The target is a nucleotidyltransferase family protein from Faecalicoccus.

Target sequence: MNKSKQIYTLDEIKQIASSVFSQYPTIQSAYLFGSYARCEATPNSDLDFLIQLVDDEFITLKKSFIVDVDLEDAFHKQVDVLTNRDLLKLRSKNIEREMILIYESLSDE

Starting binder, a nanobody numbered sequentially along its chain: DVQLVESGGGLVQPGGSLRLSCAASESIFVDLAMAWYRQGPGEQRELVAVIKNENTTNYADSVKGRFTISRDNAKNMVYLLMSNLRPEDTAVYYCNRSENGPWGQGTQVTVSS

Modelled complex:
């Protein structure tokens, strides 16, 4: 697999990421953050996602790995996927200020 | 399209150590997630360690504190350092990015007194 040098648009990120996240019932919603959310992305920039899990619980090692790989394969880029538990440990105010909702499960309409 | 070759297995006594290696034929694994799996006799293949980048690793509870996954992007290598080995660690070990294969031949680790 060759890493992409494409700089994705927000609409492309929403479409591609939703096709991945929708396969996982435990993922309630997801946000984009980092350089893409700040409109500062370069060809080598990672994609940074924050996911919210149903019941605010843990994601298994296997499921976390599979999600990472599916996103990497869909985007051909390195991805970083955080949970709310990871965010609490980081104490970063910047993520909350810059994050953009990109996916929400349809099951709660 | 990328070939993965596992090596470094062998026979060791309980409490011993081994370092497994995963060589890729291309630099496809630089900064992409990679994992080690194992399959014991008559068991399903299970994931034991994941590395996303040099500083982001995670482990199955059964190996936490005993196994260390690492990578050398310049050599296109991923490693698994196994310490304090137990008989239940006996398995064929595989590296991969996909649960669905293709799988290499793996490398046999046997922990026996």
């Amino acid at each position: 697999m060759n890493k992409s040098k494409q700089i994705y648009t927000l609409d492309e990120i929403k479409q591609i990421a939703s096709s991945v996240f929708s396969q996982y019932p435990t993922i309630q919603s997801a946000y984009l953050f980092g350089s893409y959310a700040r409109c500062e992305a370069t060809p080598n920039s990672d994609l940074d996602f924050l996911i919210q899990l149903v019941d605010d619980e843990f994601i298994t090692l296997k499921k976390s790995f599979i999600v990472d790989v599916d996103l990497e394969d869909a985007f051909h880029k390195q991805v970083d996927v955080l949970t709310n538990r990871d965010l609490l440990k980081l104490r970063s105010k910047n993520i909350e200020r810059e994050m953009i909702l990109i996916y929400e499960s349809l099951s709660d309409e | 399209d990328v070939q993965l070759v596992e090596s470094g297995g062998g026979l060791v006594q309980p409490g011993g150590s081994l370092r497994l290696s995963c060589a890729a034929s291309e630099s496809i694994f630089v900064d992409l997630a990679m994992a080690w799996y194992r399959q014991g006799p008559g068991e399903q293949r299970e994931l034991v360690a994941v590395i996303k980048n040099e500083n982001t690793t995670n482990y199955a509870d059964s190996v936490k504190g005993r196994f260390t996954i690492s990578r050398d992007n310049a050599k296109n290598m991923v490693y698994l350092l196994m310490s304090n080995l137990r008989p239940e660690d006996t398995a064929v070990y595989y590296c991969n990015r996909s649960e669905n294969g293709p799988w290499g031949q793996g490398t046999q680790v046997t922990v026996s007194s």

All structures and binding effects described here are computed predictions, not measurements.

## Candidate 1: Arg97Ile

The binder's Arg97, in CDR3, forms salt bridges with Glu72 and Asp73 on a target helix. Replacing it with isoleucine is predicted to be strongly deleterious relative to the starting design. No reliable binding mode emerges, probably because a hydrocarbon side chain cannot pair with these carboxylates.

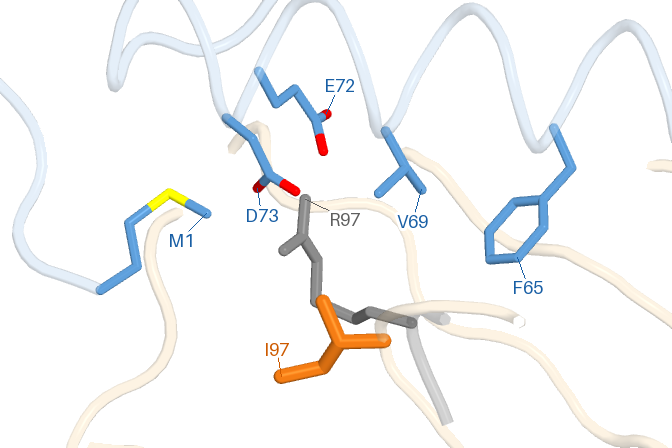
Arg97Ile overlaid on the earlier pose, with the old side chain in gray, the new one in orange and target residues, including Glu72 and Asp73, in blue. Here and below, any dashes link polar atoms that lie close in one sampled model; only those that persist from model to model count as bonds in the text.

## Candidate 2: Lys52Asn

Asparagine replaces the binder's Lys52, a CDR2 residue that lies against target Asp68 and forms salt bridges with it and Asp80. The replacement is expected to hurt the starting design badly. The model cannot place this candidate with confidence, and the likely cause is the loss of both charge and reach beside an acidic surface.

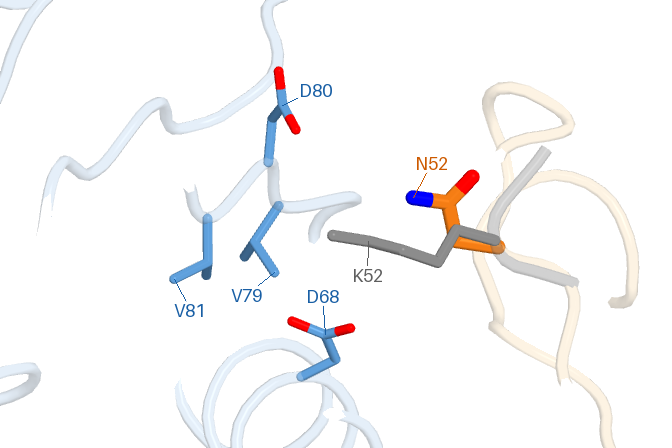
Lys52Asn overlaid on the earlier pose, with target Asp68, Val79, Asp80 and Val81.

## Candidate 3: Ala35Asn

In the binder's CDR1, Ala35 rests against target Phe65. Asparagine here is predicted to be very harmful, so the starting design is kept. The complex becomes uncertain, which suggests that a larger, polar side chain fits poorly against the aromatic ring.

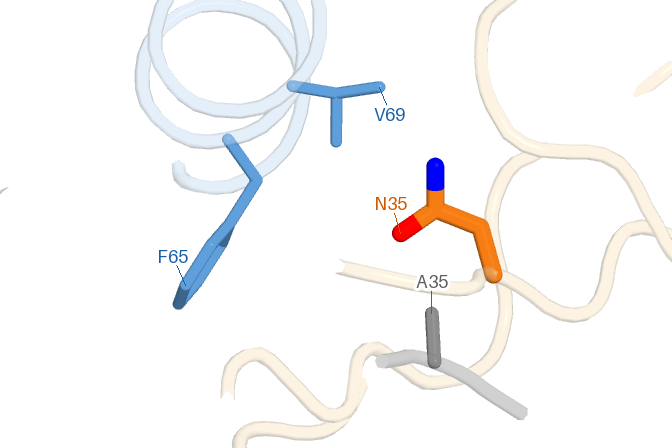
Ala35Asn with target Phe65 and Val69.

## Candidate 4: Arg97His

Histidine takes the place of the binder's Arg97, the partner of target Glu72 and Asp73. Against the starting design, the predicted effect is strongly deleterious. No dependable pose is found. Histidine is shorter and mostly uncharged at neutral pH, so it probably cannot sustain the salt bridges.

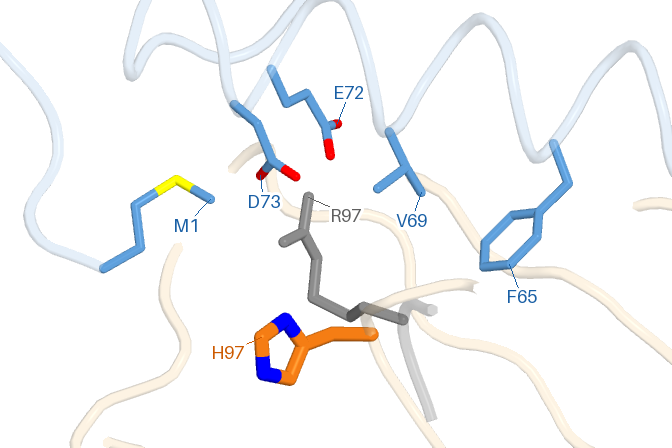
Arg97His overlaid on the earlier pose, near target Val69, Glu72 and Asp73.

## Candidate 5: Glu54Lys

This replacement reverses the charge of the binder's Glu54, a CDR2 residue with no stable target contact. It is predicted to be beneficial, and the candidate becomes the best design so far.

Lys54 forms a salt bridge with target Asp80, while the binder's Lys52 loses its own bridge to that residue. Between them, Asn53 gains a hydrogen bond to target Asp46 and packing against Gln78. The benefit plausibly comes from turning repulsion near acidic target residues into attraction, which may also seat the loop better. Glu54Lys is carried forward.

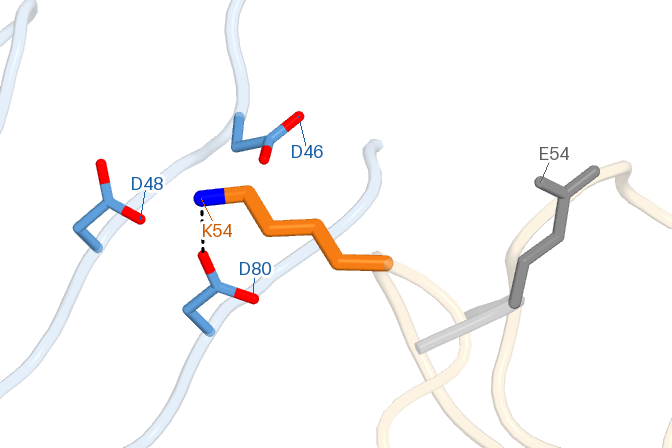
Glu54Lys with target Asp46, Asp48 and Asp80, the old binder overlaid on the new pose.

## Candidate 6: Arg97Asn

In the Glu54Lys design, asparagine replaces the Arg97 that pairs with target Glu72 and Asp73. This is expected to hurt severely. The binder has no well-defined placement, consistent with a short, neutral amide being unable to replace the ionic contacts.

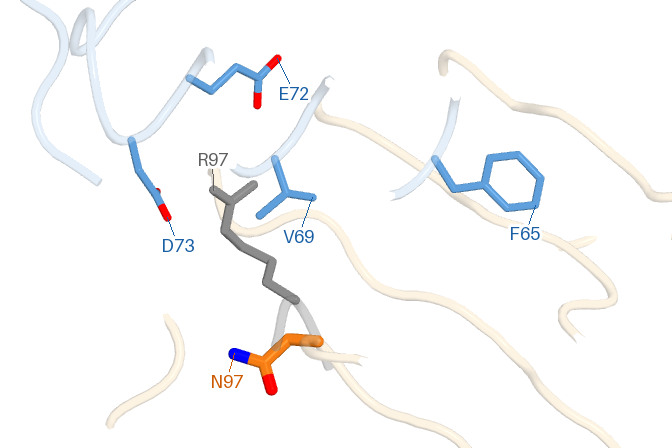
Arg97Asn with target Phe65, Val69, Glu72 and Asp73.

## Candidate 7: Ala35Met

The binder's Ala35, which touches target Phe65, becomes methionine. Compared with the best design so far, the candidate is predicted to be strongly deleterious, and it yields no trustworthy complex. Since hydrophobic methionine and polar asparagine both fare badly, lack of room is a likelier explanation than polarity alone.

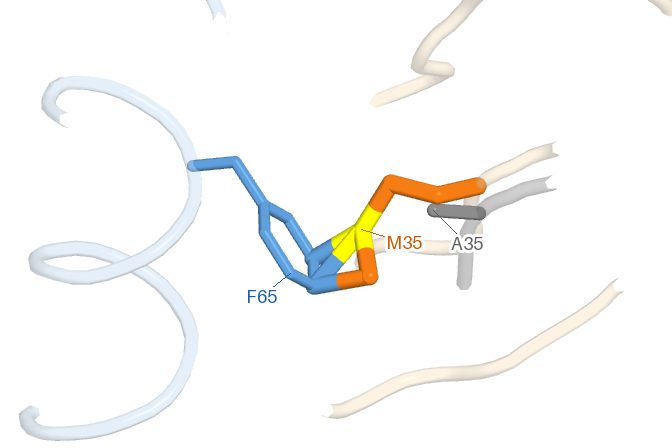
Ala35Met with target Phe65.

## Candidate 8: Arg97Lys

Lysine preserves the positive charge with which the binder's Arg97 engages target Glu72 and Asp73. The replacement is predicted to be very harmful to the Glu54Lys design.

Lys97 bridges only to Asp73. Elsewhere, binder Lys54 gains a salt bridge with target Asp48, and binder Glu99 stops packing against target Lys62. Charge alone seems insufficient at position 97: arginine's broad guanidinium group can span neighboring carboxylates more readily than lysine's compact amino group.

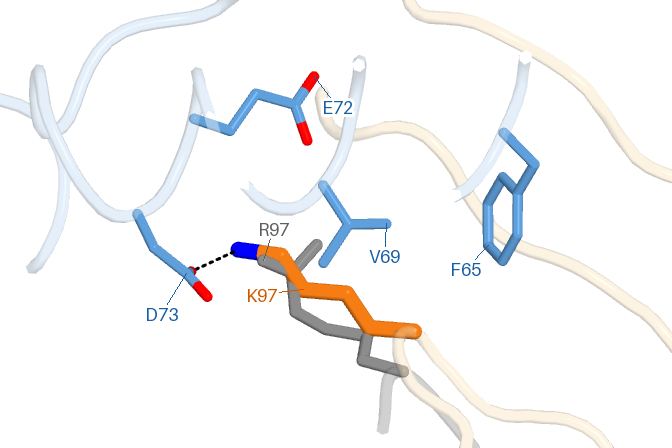
Arg97Lys with target Phe65, Val69, Glu72 and Asp73.

## Candidate 9: Leu32Lys

Leu32, in the binder's CDR1, lies against target Glu72 and Gln78. Lysine in its place is expected to hurt relative to the best design so far. Lys32 still touches Glu72 but forms no salt bridge, and both it and binder Asn53 lose their packing against Gln78. Leucine's branched shape probably fills this site better, and the added charge finds no partner to compensate.

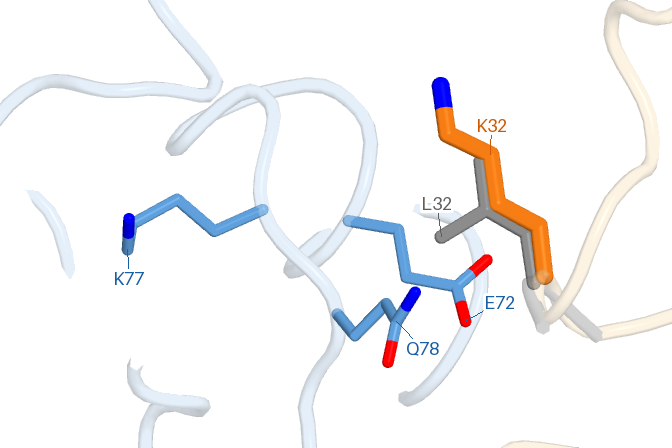
Leu32Lys with target Glu72, Lys77 and Gln78.

## Candidate 10: Arg97Thr

Threonine replaces the binder's Arg97 opposite target Glu72 and Asp73. A strongly deleterious effect is predicted, leaving Glu54Lys as the best design so far. The binding geometry is unresolved, presumably because a small hydroxyl side chain supplies neither the length nor the charge of arginine.

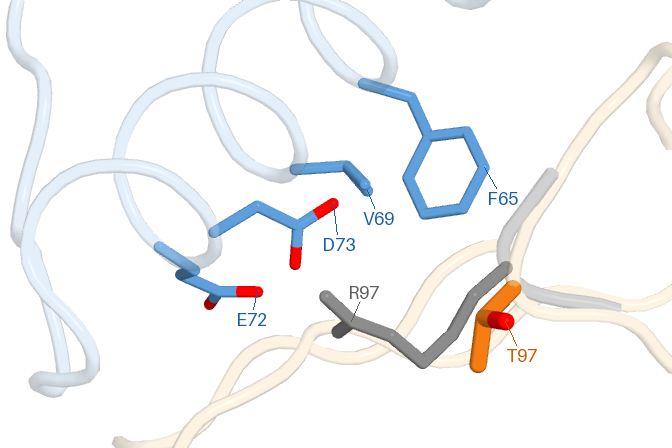
Arg97Thr overlaid on the earlier pose, with target Phe65, Val69, Glu72 and Asp73.

## Candidate 11: Asn58Glu

The binder's Asn58, in CDR2, contacts target Leu61 and is changed to glutamate. The replacement is predicted to be helpful, making Glu54Lys/Asn58Glu the best design so far, and both replacements are carried forward. Glu58 touches the same leucine and adds no salt bridge or hydrogen bond, so the contacts do not explain the gain.

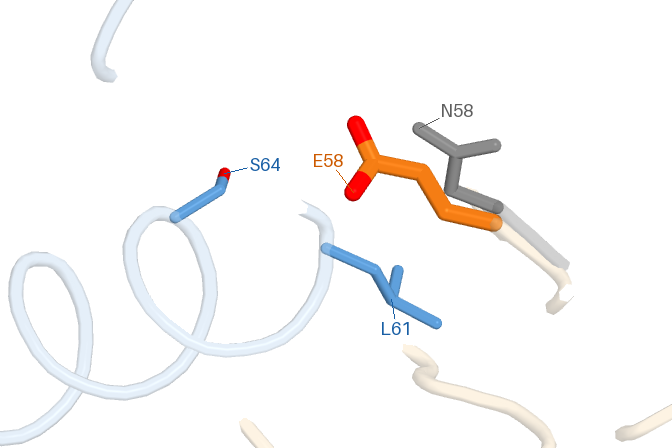
Asn58Glu with target Leu61 and Ser64.

## Candidate 12: Ser98Arg

Arginine replaces Ser98, a residue in the binder's CDR3 that makes no persistent contact with the target. The effect is predicted to be neutral against Glu54Lys/Asn58Glu, and the replacement is not kept.

Arg98 lies against target Val69 and Asp73 and forms salt bridges with Asp70 and Asp73, while binder Glu99 loses its packing against target Lys62. That loss, together with the cost of ordering and desolvating a flexible charged side chain, may cancel the new attractions.

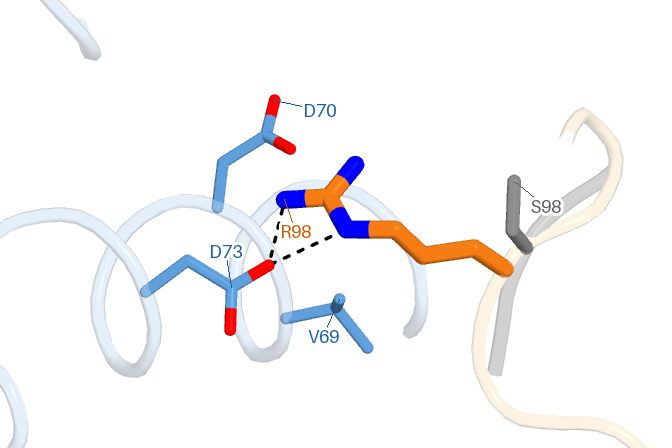
Ser98Arg with target Val69, Asp70 and Asp73.

## Candidate 13: Ala33Trp

Ala33, in the binder's CDR1, touches target Phe65 and makes a backbone hydrogen bond to Glu72. Tryptophan here is expected to hurt the best design so far greatly. No convincing complex is obtained. The bulky indole probably prevents the close approach that the packing and hydrogen bond require.

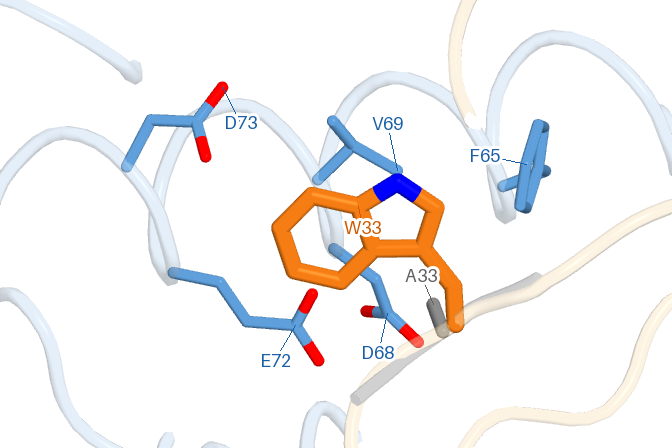
Ala33Trp overlaid on the earlier pose, near target Phe65, Asp68, Val69 and Glu72.

## Candidate 14: Arg97Lys with Glu58 present

Lysine again replaces the binder's Arg97, the partner of target Glu72 and Asp73, this time in Glu54Lys/Asn58Glu. It is predicted to be harmful, though by a smaller margin than before.

Lys97 now bridges to Glu72 and rests against target Val69, and binder Glu58 gains a hydrogen bond to target Ser64. In either background lysine gives up one of arginine's acidic partners, which supports the inference that engaging them together matters.

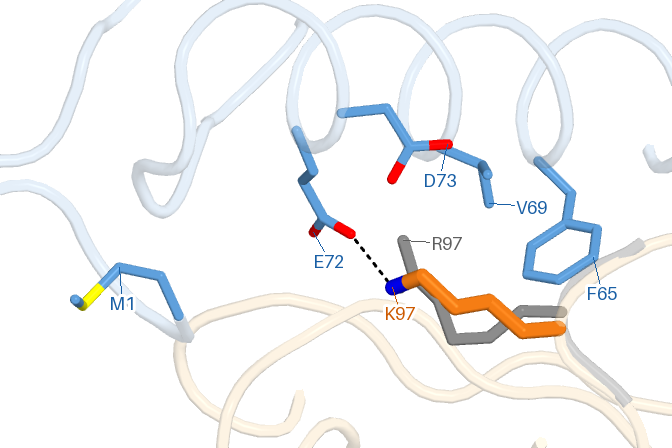
Arg97Lys with target Met1, Phe65, Val69, Glu72 and Asp73.

## Candidate 15: Arg97Gly

Glycine removes the side chain that links the binder's Arg97 to target Glu72 and Asp73. This is predicted to be highly deleterious to the best design so far. The binder's position on the target is uncertain, probably because the salt bridges cannot form, and extra CDR3 flexibility may contribute.

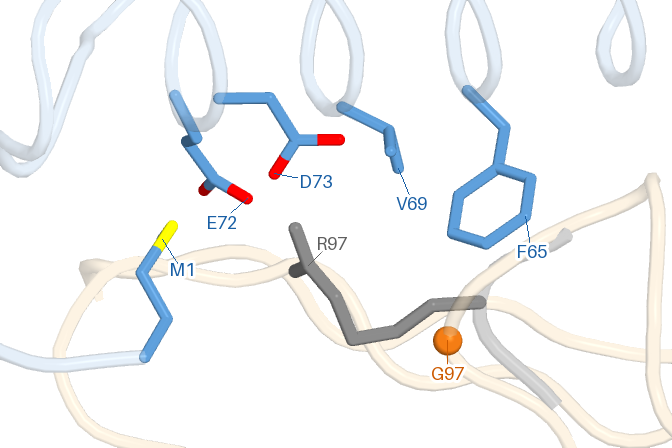
Arg97Gly overlaid on the earlier pose, near target Val69, Glu72 and Asp73.

## Candidate 16: Asn53Gly

The binder's Asn53, in CDR2, hydrogen bonds to target Asp46, Gln78, Asp80 and the backbone of Val79, and also lies against Gln78. Changing it to glycine is expected to hurt the best design so far.

Gly53 makes only a backbone hydrogen bond to Gln78, and binder Lys54 loses its salt bridge with Asp80. A new hydrogen bond from binder Glu58 to target Ser64 does not make up the difference. The asparagine amide appears both to anchor the loop and to position its neighbor.

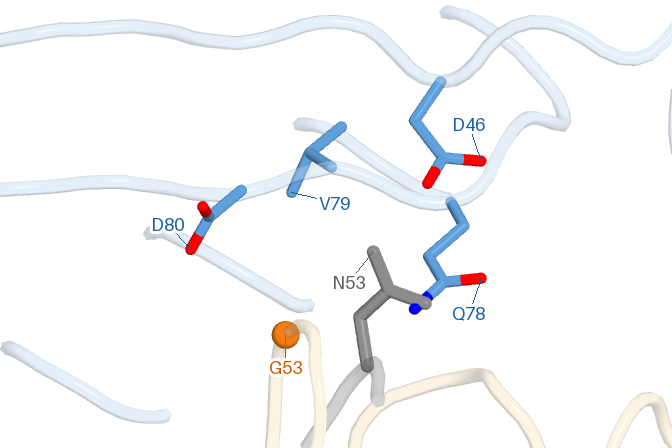
Asn53Gly with target Asp46, Gln78, Val79 and Asp80.

## Candidate 17: Arg97Ser

Serine replaces the binder's Arg97, which bridges to target Glu72 and Asp73. Relative to Glu54Lys/Asn58Glu, it is predicted to be very harmful. The model finds no reliable arrangement, and as with the other uncharged replacements here, loss of the salt bridges is the likely reason.

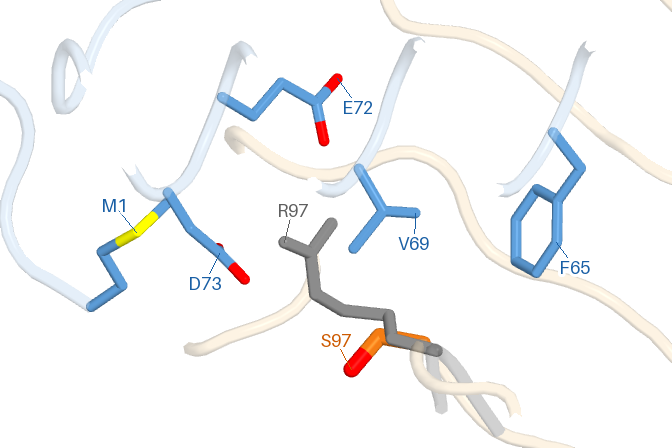
Arg97Ser overlaid on the earlier pose, near target Val69, Glu72 and Asp73.

## The final design

The best design overall is Glu54Lys/Asn58Glu. It is predicted to bind far better than the starting design, and its interface is modelled with confidence.

Final sequence: DVQLVESGGGLVQPGGSLRLSCAASESIFVDLAMAWYRQGPGEQRELVAVIKNKNTTEYADSVKGRFTISRDNAKNMVYLLMSNLRPEDTAVYYCNRSENGPWGQGTQVTVSS

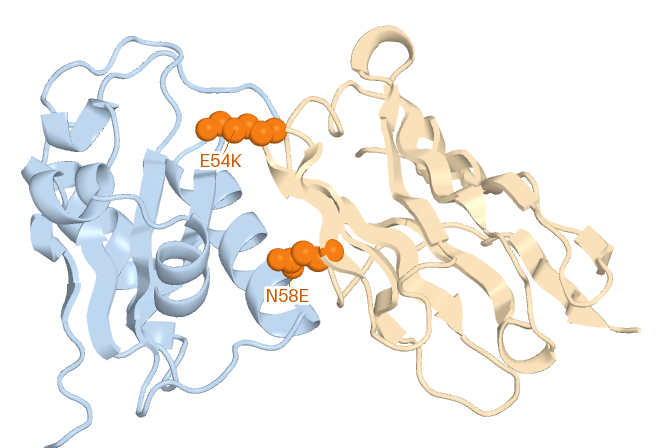
The whole final complex, with the target in pale blue, the binder in pale orange and the Glu54Lys/Asn58Glu side chains as orange spheres.

## What this target wants from a binder

The predictions favor positive charges placed precisely against the target's acidic residues. The clearest case is binder Arg97, which spans target Glu72 and Asp73; no replacement tried matches it, even lysine. In CDR2, they favor Lys52 facing target Asp68, Lys54 facing target Asp80, and Asn53 between them, hydrogen bonding to target Asp46 and the stretch from Gln78 to Asp80.

They also favor a close, nonpolar fit around target Leu61 and Phe65. Binder Ala33 and Ala35 appear to need small side chains against Phe65, while framework Leu47 and CDR2 Val50 cover the same patch but are untested. Leucine is preferred to lysine at binder position 32, and glutamate to asparagine at 58, the latter for no evident structural reason.

The changes predicted to be harmful, and so best avoided, are adding bulk at binder positions 33 or 35, removing the charge at 52, removing the side chain at 53 and replacing Arg97. Extra salt bridges, such as those of Ser98Arg, do not by themselves ensure better predicted binding.